Researcher: How does a small protein grip a surface where acidic side chains, which favor water, lie beside nonpolar ones, which favor burial? That is the problem at this mostly helical site on catechol 2,3-dioxygenase from Enterobacterales.

The target sequence is: MAVTHGVQHIGLAVSNLEESAAFFTDLLGWQEVKRREDYPAIFVKDEALTLTLWKTQTEEPVQFNRKNNVGLHHLALRVETKDGLYEILEVLKAHQVEIEFEPTLIREGPSMHMMCYEPSGIRIEFYYPG

The starting minibinder, 84 residues long, is: VADLTVAELRREFLRRARADLDALGRPSSKAERKRILIRQRFAMTKEAAGASRERRRQFREKMNAVLDAALPELDRANEEVRRQ

Structure prediction before any mutation:
Amino acid sequence: MAVTHGVQHIGLAVSNLEESAAFFTDLLGWQEVKRREDYPAIFVKDEALTLTLWKTQTEEPVQFNRKNNVGLHHLALRVETKDGLYEILEVLKAHQVEIEFEPTLIREGPSMHMMCYEPSGIRIEFYYPG
Amino acid sequence: VADLTVAELRREFLRRARADLDALGRPSSKAERKRILIRQRFAMTKEAAGASRERRRQFREKMNAVLDAALPELDRANEEVRRQ
């Protein structure tokens, strides 16, 4: 039995704050729930997860790199239906989001996933469990 | 679709959602109605591609307002189907 109960929020450092927030709100339908002018930061949520997006404090941030930097390898977001996964794909393509790979089975399935990069370069997975 | 007023967007969104509901040919579950709404939101978000960033932001705000009332509308439409 664990003493923690899921994720309260995940903080992400982002180089393109407004664009990264819009990826979640405008393309994925998340809600913006808070702004901080001083950092700056924008907080966005869906029904299950809050992301706190914090602008990097330098003009030349070290880029996201899952192979070289200790930290986040990717963030996986649950998608409840197979059709939803393909609908997300079509929205992302139409809005010229960088797609790493399109929906495919995980091993023999039934789970499927796809992978893209949000505007600050953080690796985002959409995961349909089957 | 990015340049529709909120009233125009509400009308078109609900027209599409009702067509999906009617295509089932039977009463629907709450989960099915929610899925219809999600599908239509993504379809119209895809159609808003090519709009300026400001127009896409305005579209999102209008769509959120439409969605706040959309599920009750489909629930009522489903009750009409059950009574037939």

Modeller: Every structure and binding effect discussed here is computed, not measured. The binder's second helix lies against target E87, E90 and V91, while its third reaches target T25 and D26. Each trial mutates the best design so far and is compared with it.

Researcher: What is the verdict on R53Y: tighter, looser or the same?

Modeller: Far looser, by prediction. Binder R53, in helix 3, has no steady target contact, yet the tyrosine variant cannot be placed with confidence. The contacts don't explain this, though losing positive charge near an acidic surface may matter.

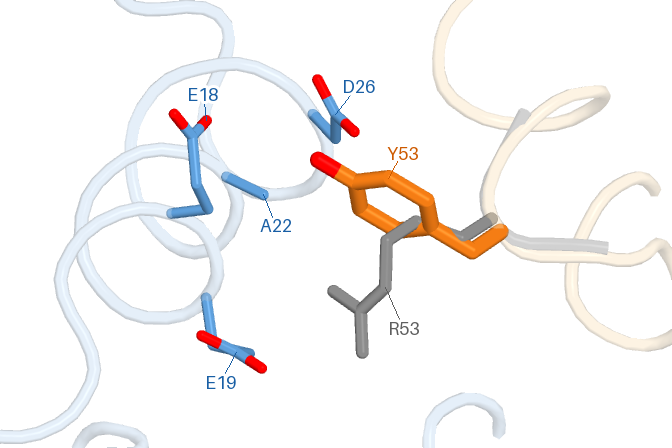
R53Y is overlaid on the earlier pose near target E18, E19, A22 and D26, with the old side chain gray, the new one orange and target residues blue. Only one of the repeated predictions is pictured each time, with dashes for its possible hydrogen bonds; only those that persist from model to model count as bonds in the text.

Researcher: Does R41T weaken the interaction?

Modeller: No, the predicted interaction is essentially unaffected. Binder R41, in helix 2, only grazes target T25 and G29, and threonine makes no lasting contact. Binder R53 gains a salt bridge to target E19, while binder R60 trades its bridge to target D26 for a hydrogen bond to the target's T25 backbone. These shifts may cancel, and R41 stays.

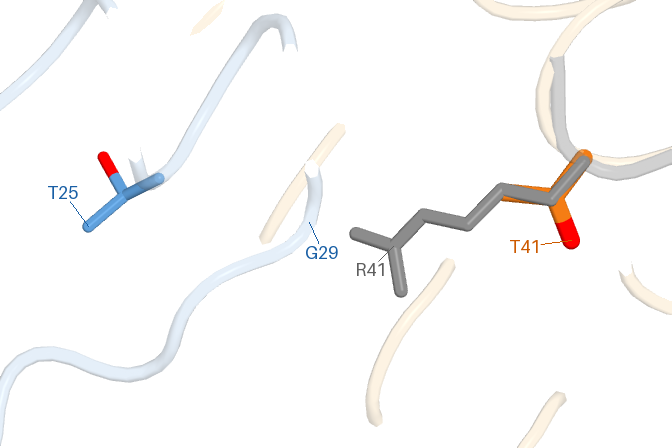
R41T is shown with target T25 and G29.

Researcher: Would you expect R35W to destabilise the complex?

Modeller: Yes, it is predicted to be much less stable. Binder R35, in helix 2, hydrogen-bonds to target T81 and forms a salt bridge with target E87. Tryptophan cannot pair charges, which may be why no reliable arrangement emerges.

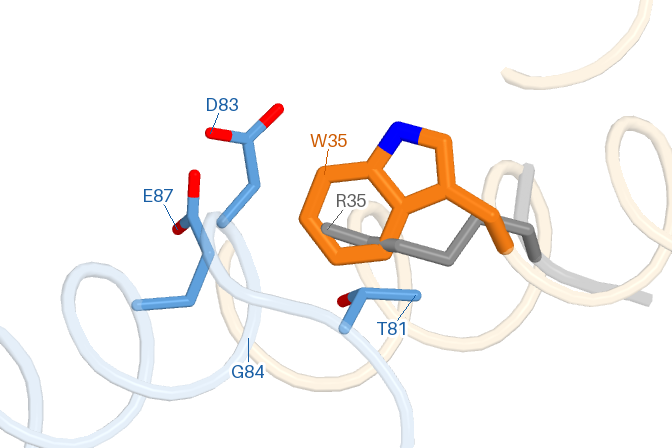
R35W is shown with target T81, D83, G84 and E87.

Researcher: Does T45Q retain, exceed or fall short of the starting design's binding?

Modeller: It falls far short in the prediction. Binder T45, in helix 2, rests against target L27 and V91 and makes a backbone hydrogen bond to target H95. The variant's placement is uncertain; longer, more polar glutamine may suit this spot poorly.

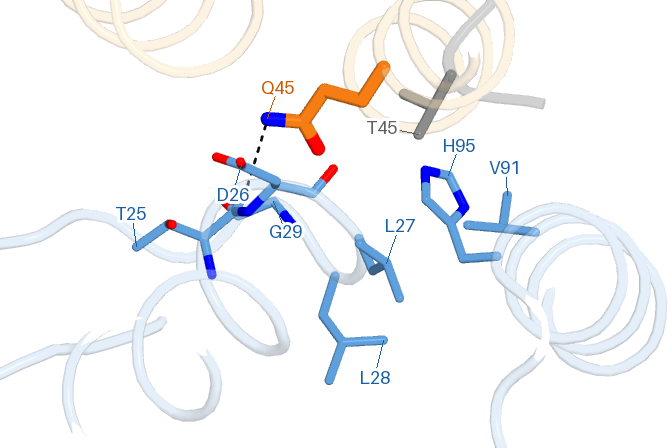
T45Q is shown with target residues including L27, V91 and H95.

Researcher: Does F42H improve binding?

Modeller: No, predicted binding is far worse, with no dependable fit. Binder F42, in helix 2, covers target E87, I88 and V91. Histidine's polar ring is probably costly to bury against the last two.

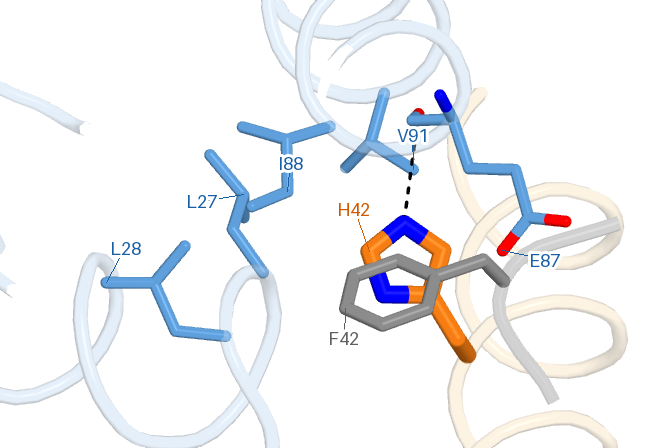
F42H is shown with target L27, L28, E87, I88 and V91.

Researcher: Is binding tighter, looser or the same with K46V?

Modeller: Tighter, as modelled. Binder K46, in helix 2, forms a salt bridge with target E90. Valine gives that up but touches both target E90 and V91, suggesting that nonpolar packing is worth more here. Elsewhere, binder R53 gains a bridge to target E19, and binder R35 loses its hydrogen bond to target T81. K46V is carried forward.

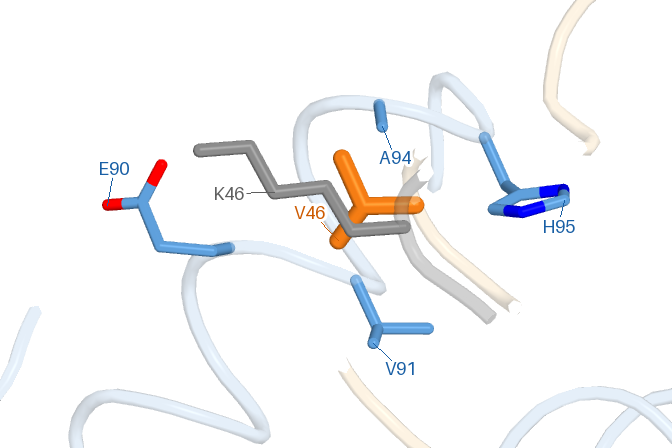
K46V is shown with target E90, V91, A94 and H95.

Researcher: Do A49S, R57P and R60K together weaken the interaction?

Modeller: Yes, the predicted weakening is large, and no clear pose remains. Binder A49, in a loop, originally meets target A94 and H95. In binder helix 3, R57 brushes target D26 and R60 forms a salt bridge with it. Proline could disrupt that helix, but no single mutation can be blamed.

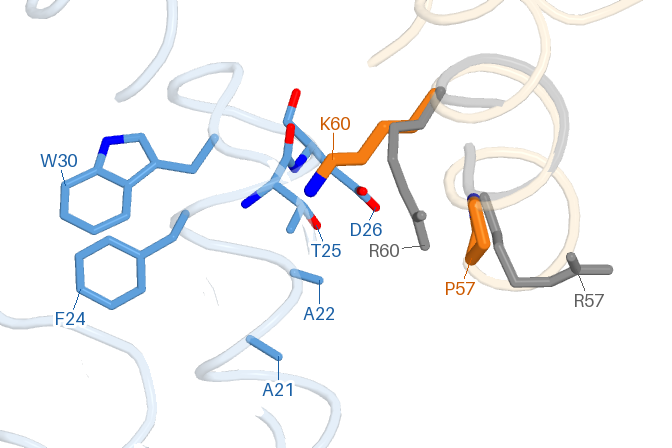
R60K and R57P are overlaid on the earlier pose near target residues including T25 and D26.

Researcher: Would R39Y destabilise the complex?

Modeller: Yes, a large loss of stability is expected. Binder R39, in helix 2, lies against target E87, and the variant has no trustworthy placement. Even without a salt bridge, arginine may supply an attraction that neutral tyrosine lacks.

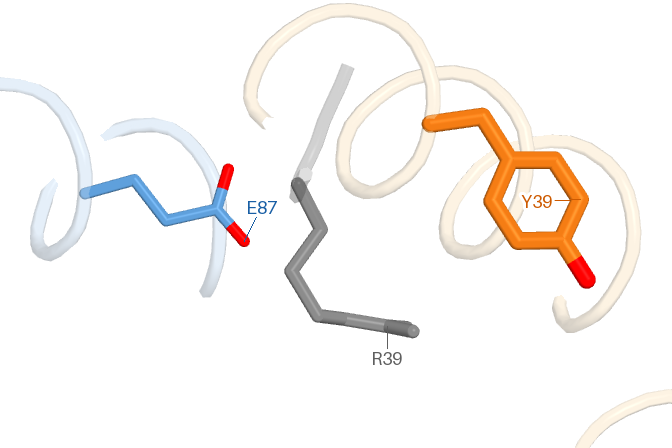
R39Y is overlaid on the earlier pose beside target E87.

Researcher: Does F42L match, exceed or fall short of the best design so far?

Modeller: It exceeds it in predicted binding. Binder F42 touches target L28, E87, I88 and V91 in this design; leucine keeps only E87 and V91. Binder R35 also regains its hydrogen bond to target T81. A smaller side chain that stays nonpolar may fit more comfortably despite touching less. F42L is kept alongside K46V.

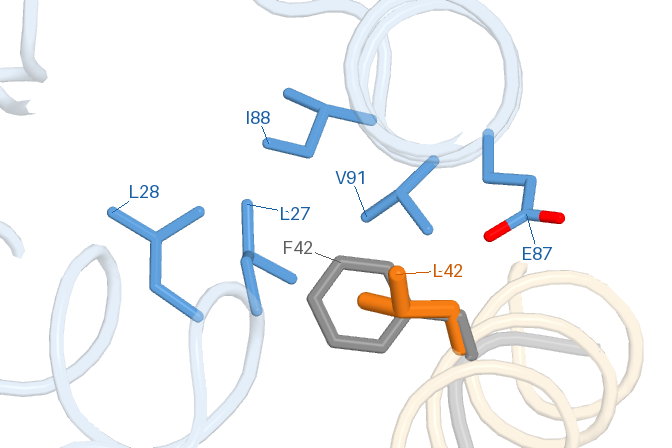
F42L is shown with target L27, L28, E87, I88 and V91.

Researcher: Does R39V improve binding?

Modeller: No, computed binding is far worse, and the pose is unresolved. Valine lacks the reach of binder R39 toward target E87. Since large tyrosine also fares badly, lost charge is a plausible common cause.

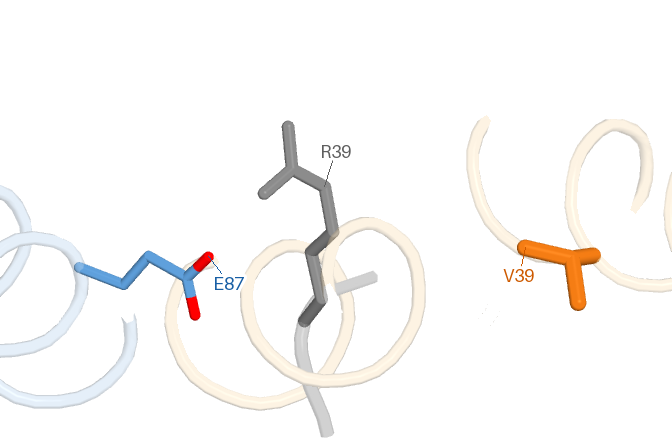
R39V is overlaid on the earlier pose beside target E87.

Researcher: What is your verdict on A49N?

Modeller: Much looser, the prediction says, with no convincing placement. The methyl group of binder A49 sits against target A94 and H95, where a larger, polar amide may be hard to accommodate.

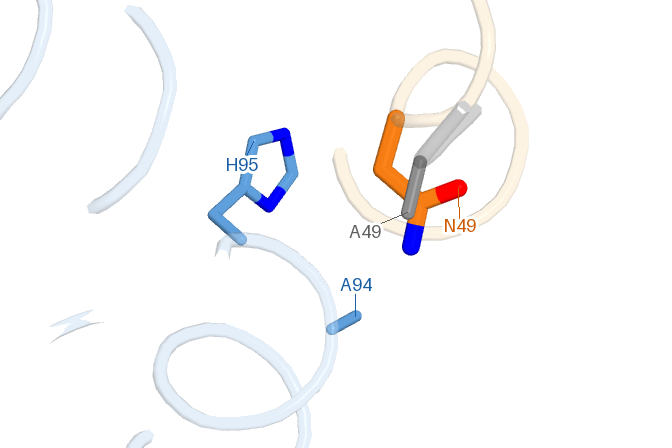
A49N is shown with target A94 and H95.

Researcher: Does A48Q weaken the interaction?

Modeller: Yes, it greatly weakens the modelled interaction. Binder A48, at the end of helix 2, only skims target H95, and the variant has no reliable pose. So slight a contact doesn't explain the loss.

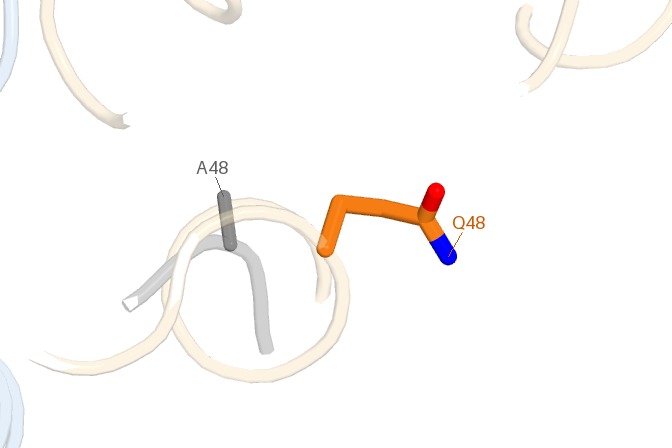
A48Q is overlaid on the earlier pose, with no target residue close enough to draw.

Researcher: Would you expect R35Y, L42K and R60S together to destabilise the complex?

Modeller: Yes, severely: the prediction cannot settle on an arrangement. The binder loses the arginines that pair with target E87 and D26, and a charge replaces the leucine beside target V91. Each could hurt, but their effects can't be separated.

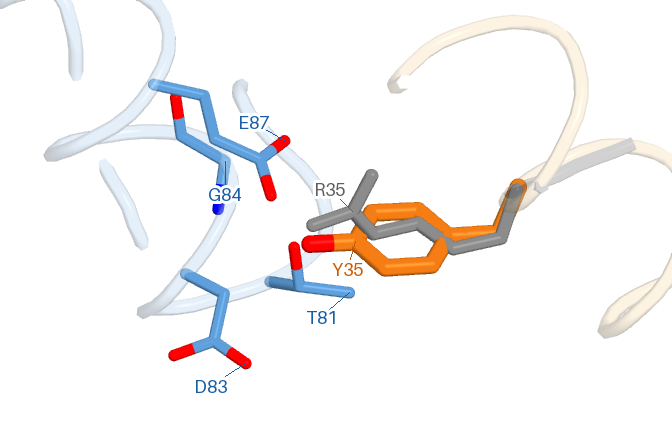
R35Y is overlaid on the earlier pose near target T81, D83, G84 and E87.

Researcher: How does R60Y compare with the best design so far?

Modeller: Its predicted binding falls short. Binder R60 hydrogen-bonds to target T25 and pairs with target D26. Tyrosine still touches D26 but loses both bonds, hydrogen-bonding to target H95 instead. Binder T45 also loses contact with target L27 and H95, so the cost probably extends beyond the missing charge.

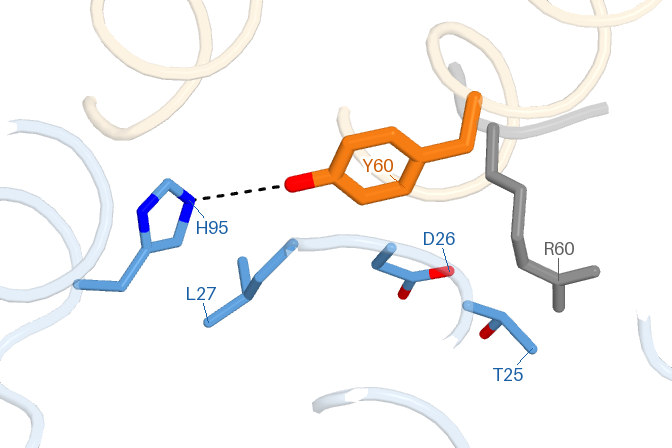
R60Y is shown with target T25, D26, L27 and H95.

Researcher: Does T45Q improve binding now that the binder carries L42 and V46?

Modeller: No, it is again predicted to be far worse. This time glutamine has a defined position, keeping threonine's contacts while adding packing against target D26 and another hydrogen bond to target H95. Binder R41 also bonds to the target's D26 backbone. These contacts don't explain the loss, though confining a flexible, polar side chain may cost more than it returns.

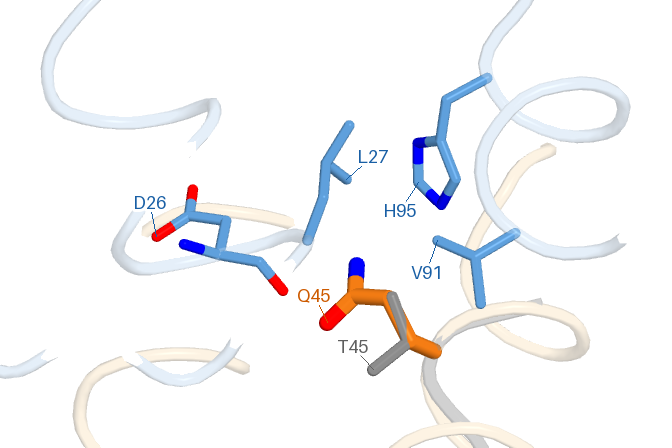
T45Q is shown with target D26, L27, V91 and H95.

Researcher: Taking A48T, D68E and L71E together, is binding tighter, looser or the same?

Modeller: Tighter, by prediction. Binder T48 hydrogen-bonds to target H95, which alanine hardly reaches. Binder T45 and A49 stop packing against that histidine, and binder R35 gains packing against target T81. Binder positions 68 and 71, in helix 3, make no steady target contact before or after. The new hydrogen bond may help, but it isn't tested alone. All three mutations are carried forward.

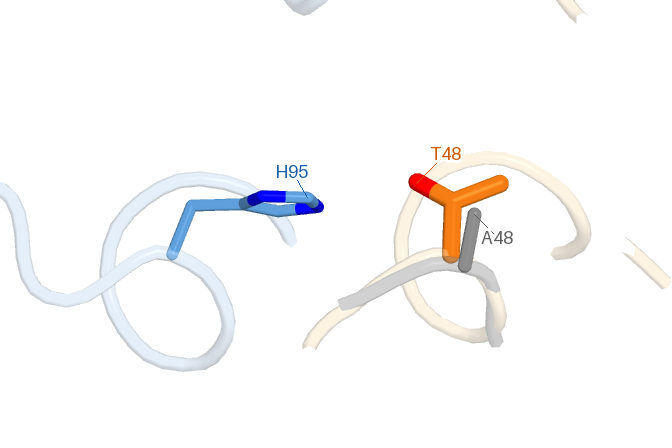
A48T is shown with target H95.

Researcher: Do I38L, T45G and V46L together weaken the interaction?

Modeller: Yes, it is predicted to weaken sharply, leaving the pose uncertain. Binder I38, in helix 2, has no steady target contact, but binder T45 and V46 both meet target V91. Glycine removes a side chain and may loosen the helix, while leucine may fit differently. Their shares of the loss are unknown.

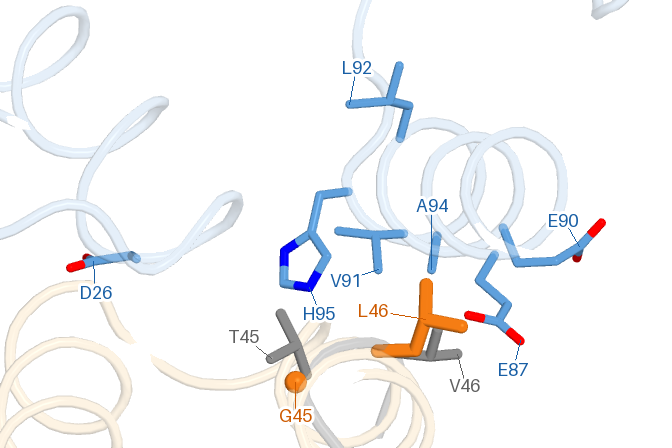
V46L and T45G are overlaid on the earlier pose near target residues including E90, V91 and H95.

Researcher: Would V46I destabilise the complex?

Modeller: Yes, the modelled complex is less stable. Isoleucine touches target E90 and V91 as valine does, but binder T45 loses its contact with target V91. The extra carbon may nudge that neighbour away.

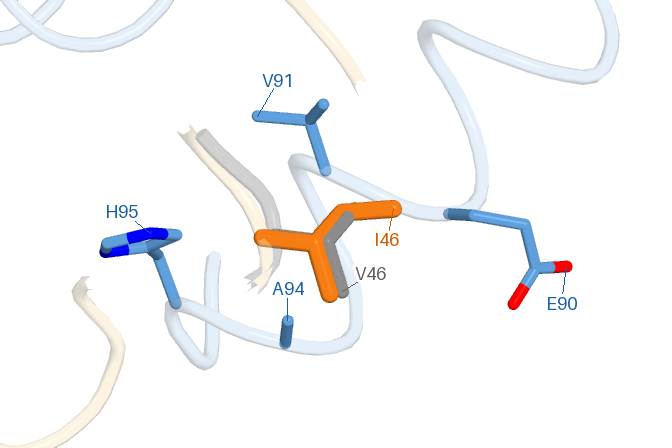
V46I is shown with target E90, V91, A94 and H95.

Researcher: Which design is best overall?

Modeller: The one carrying F42L, K46V, A48T, D68E and L71E. It is predicted to bind far better than the start, with a confidently modelled interface.

Its sequence is: VADLTVAELRREFLRRARADLDALGRPSSKAERKRILIRQRLAMTVETAGASRERRRQFREKMNAVLEAAEPELDRANEEVRRQ

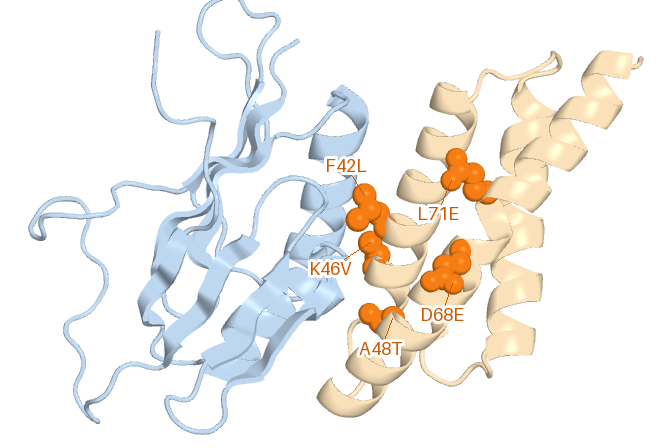
The final complex shows the target in pale blue and the binder in pale orange, with side chains that differ from the start as orange spheres.

Researcher: What does this target want from a binder?

Modeller: The predictions favor compact side chains around target V91, flanked by positive charge. At the binder's centre, that means leucine at 42, valine at 46 and threonine at 45, with alanine at 49 against target A94. Threonine at binder position 48 offers target H95 a hydrogen bond, though its benefit is seen only in combination. Around these, the predictions favor binder arginines: R35 and R39 at target E87, R53 at target E19, and R60 at target D26.

They argue against replacing those arginines with aromatic residues, or binder R39 with valine. They also disfavor histidine at binder position 42, isoleucine at 46, glutamine at 45 or 48, and asparagine at 49. At the centre of this site, fit appears to matter more than added contacts.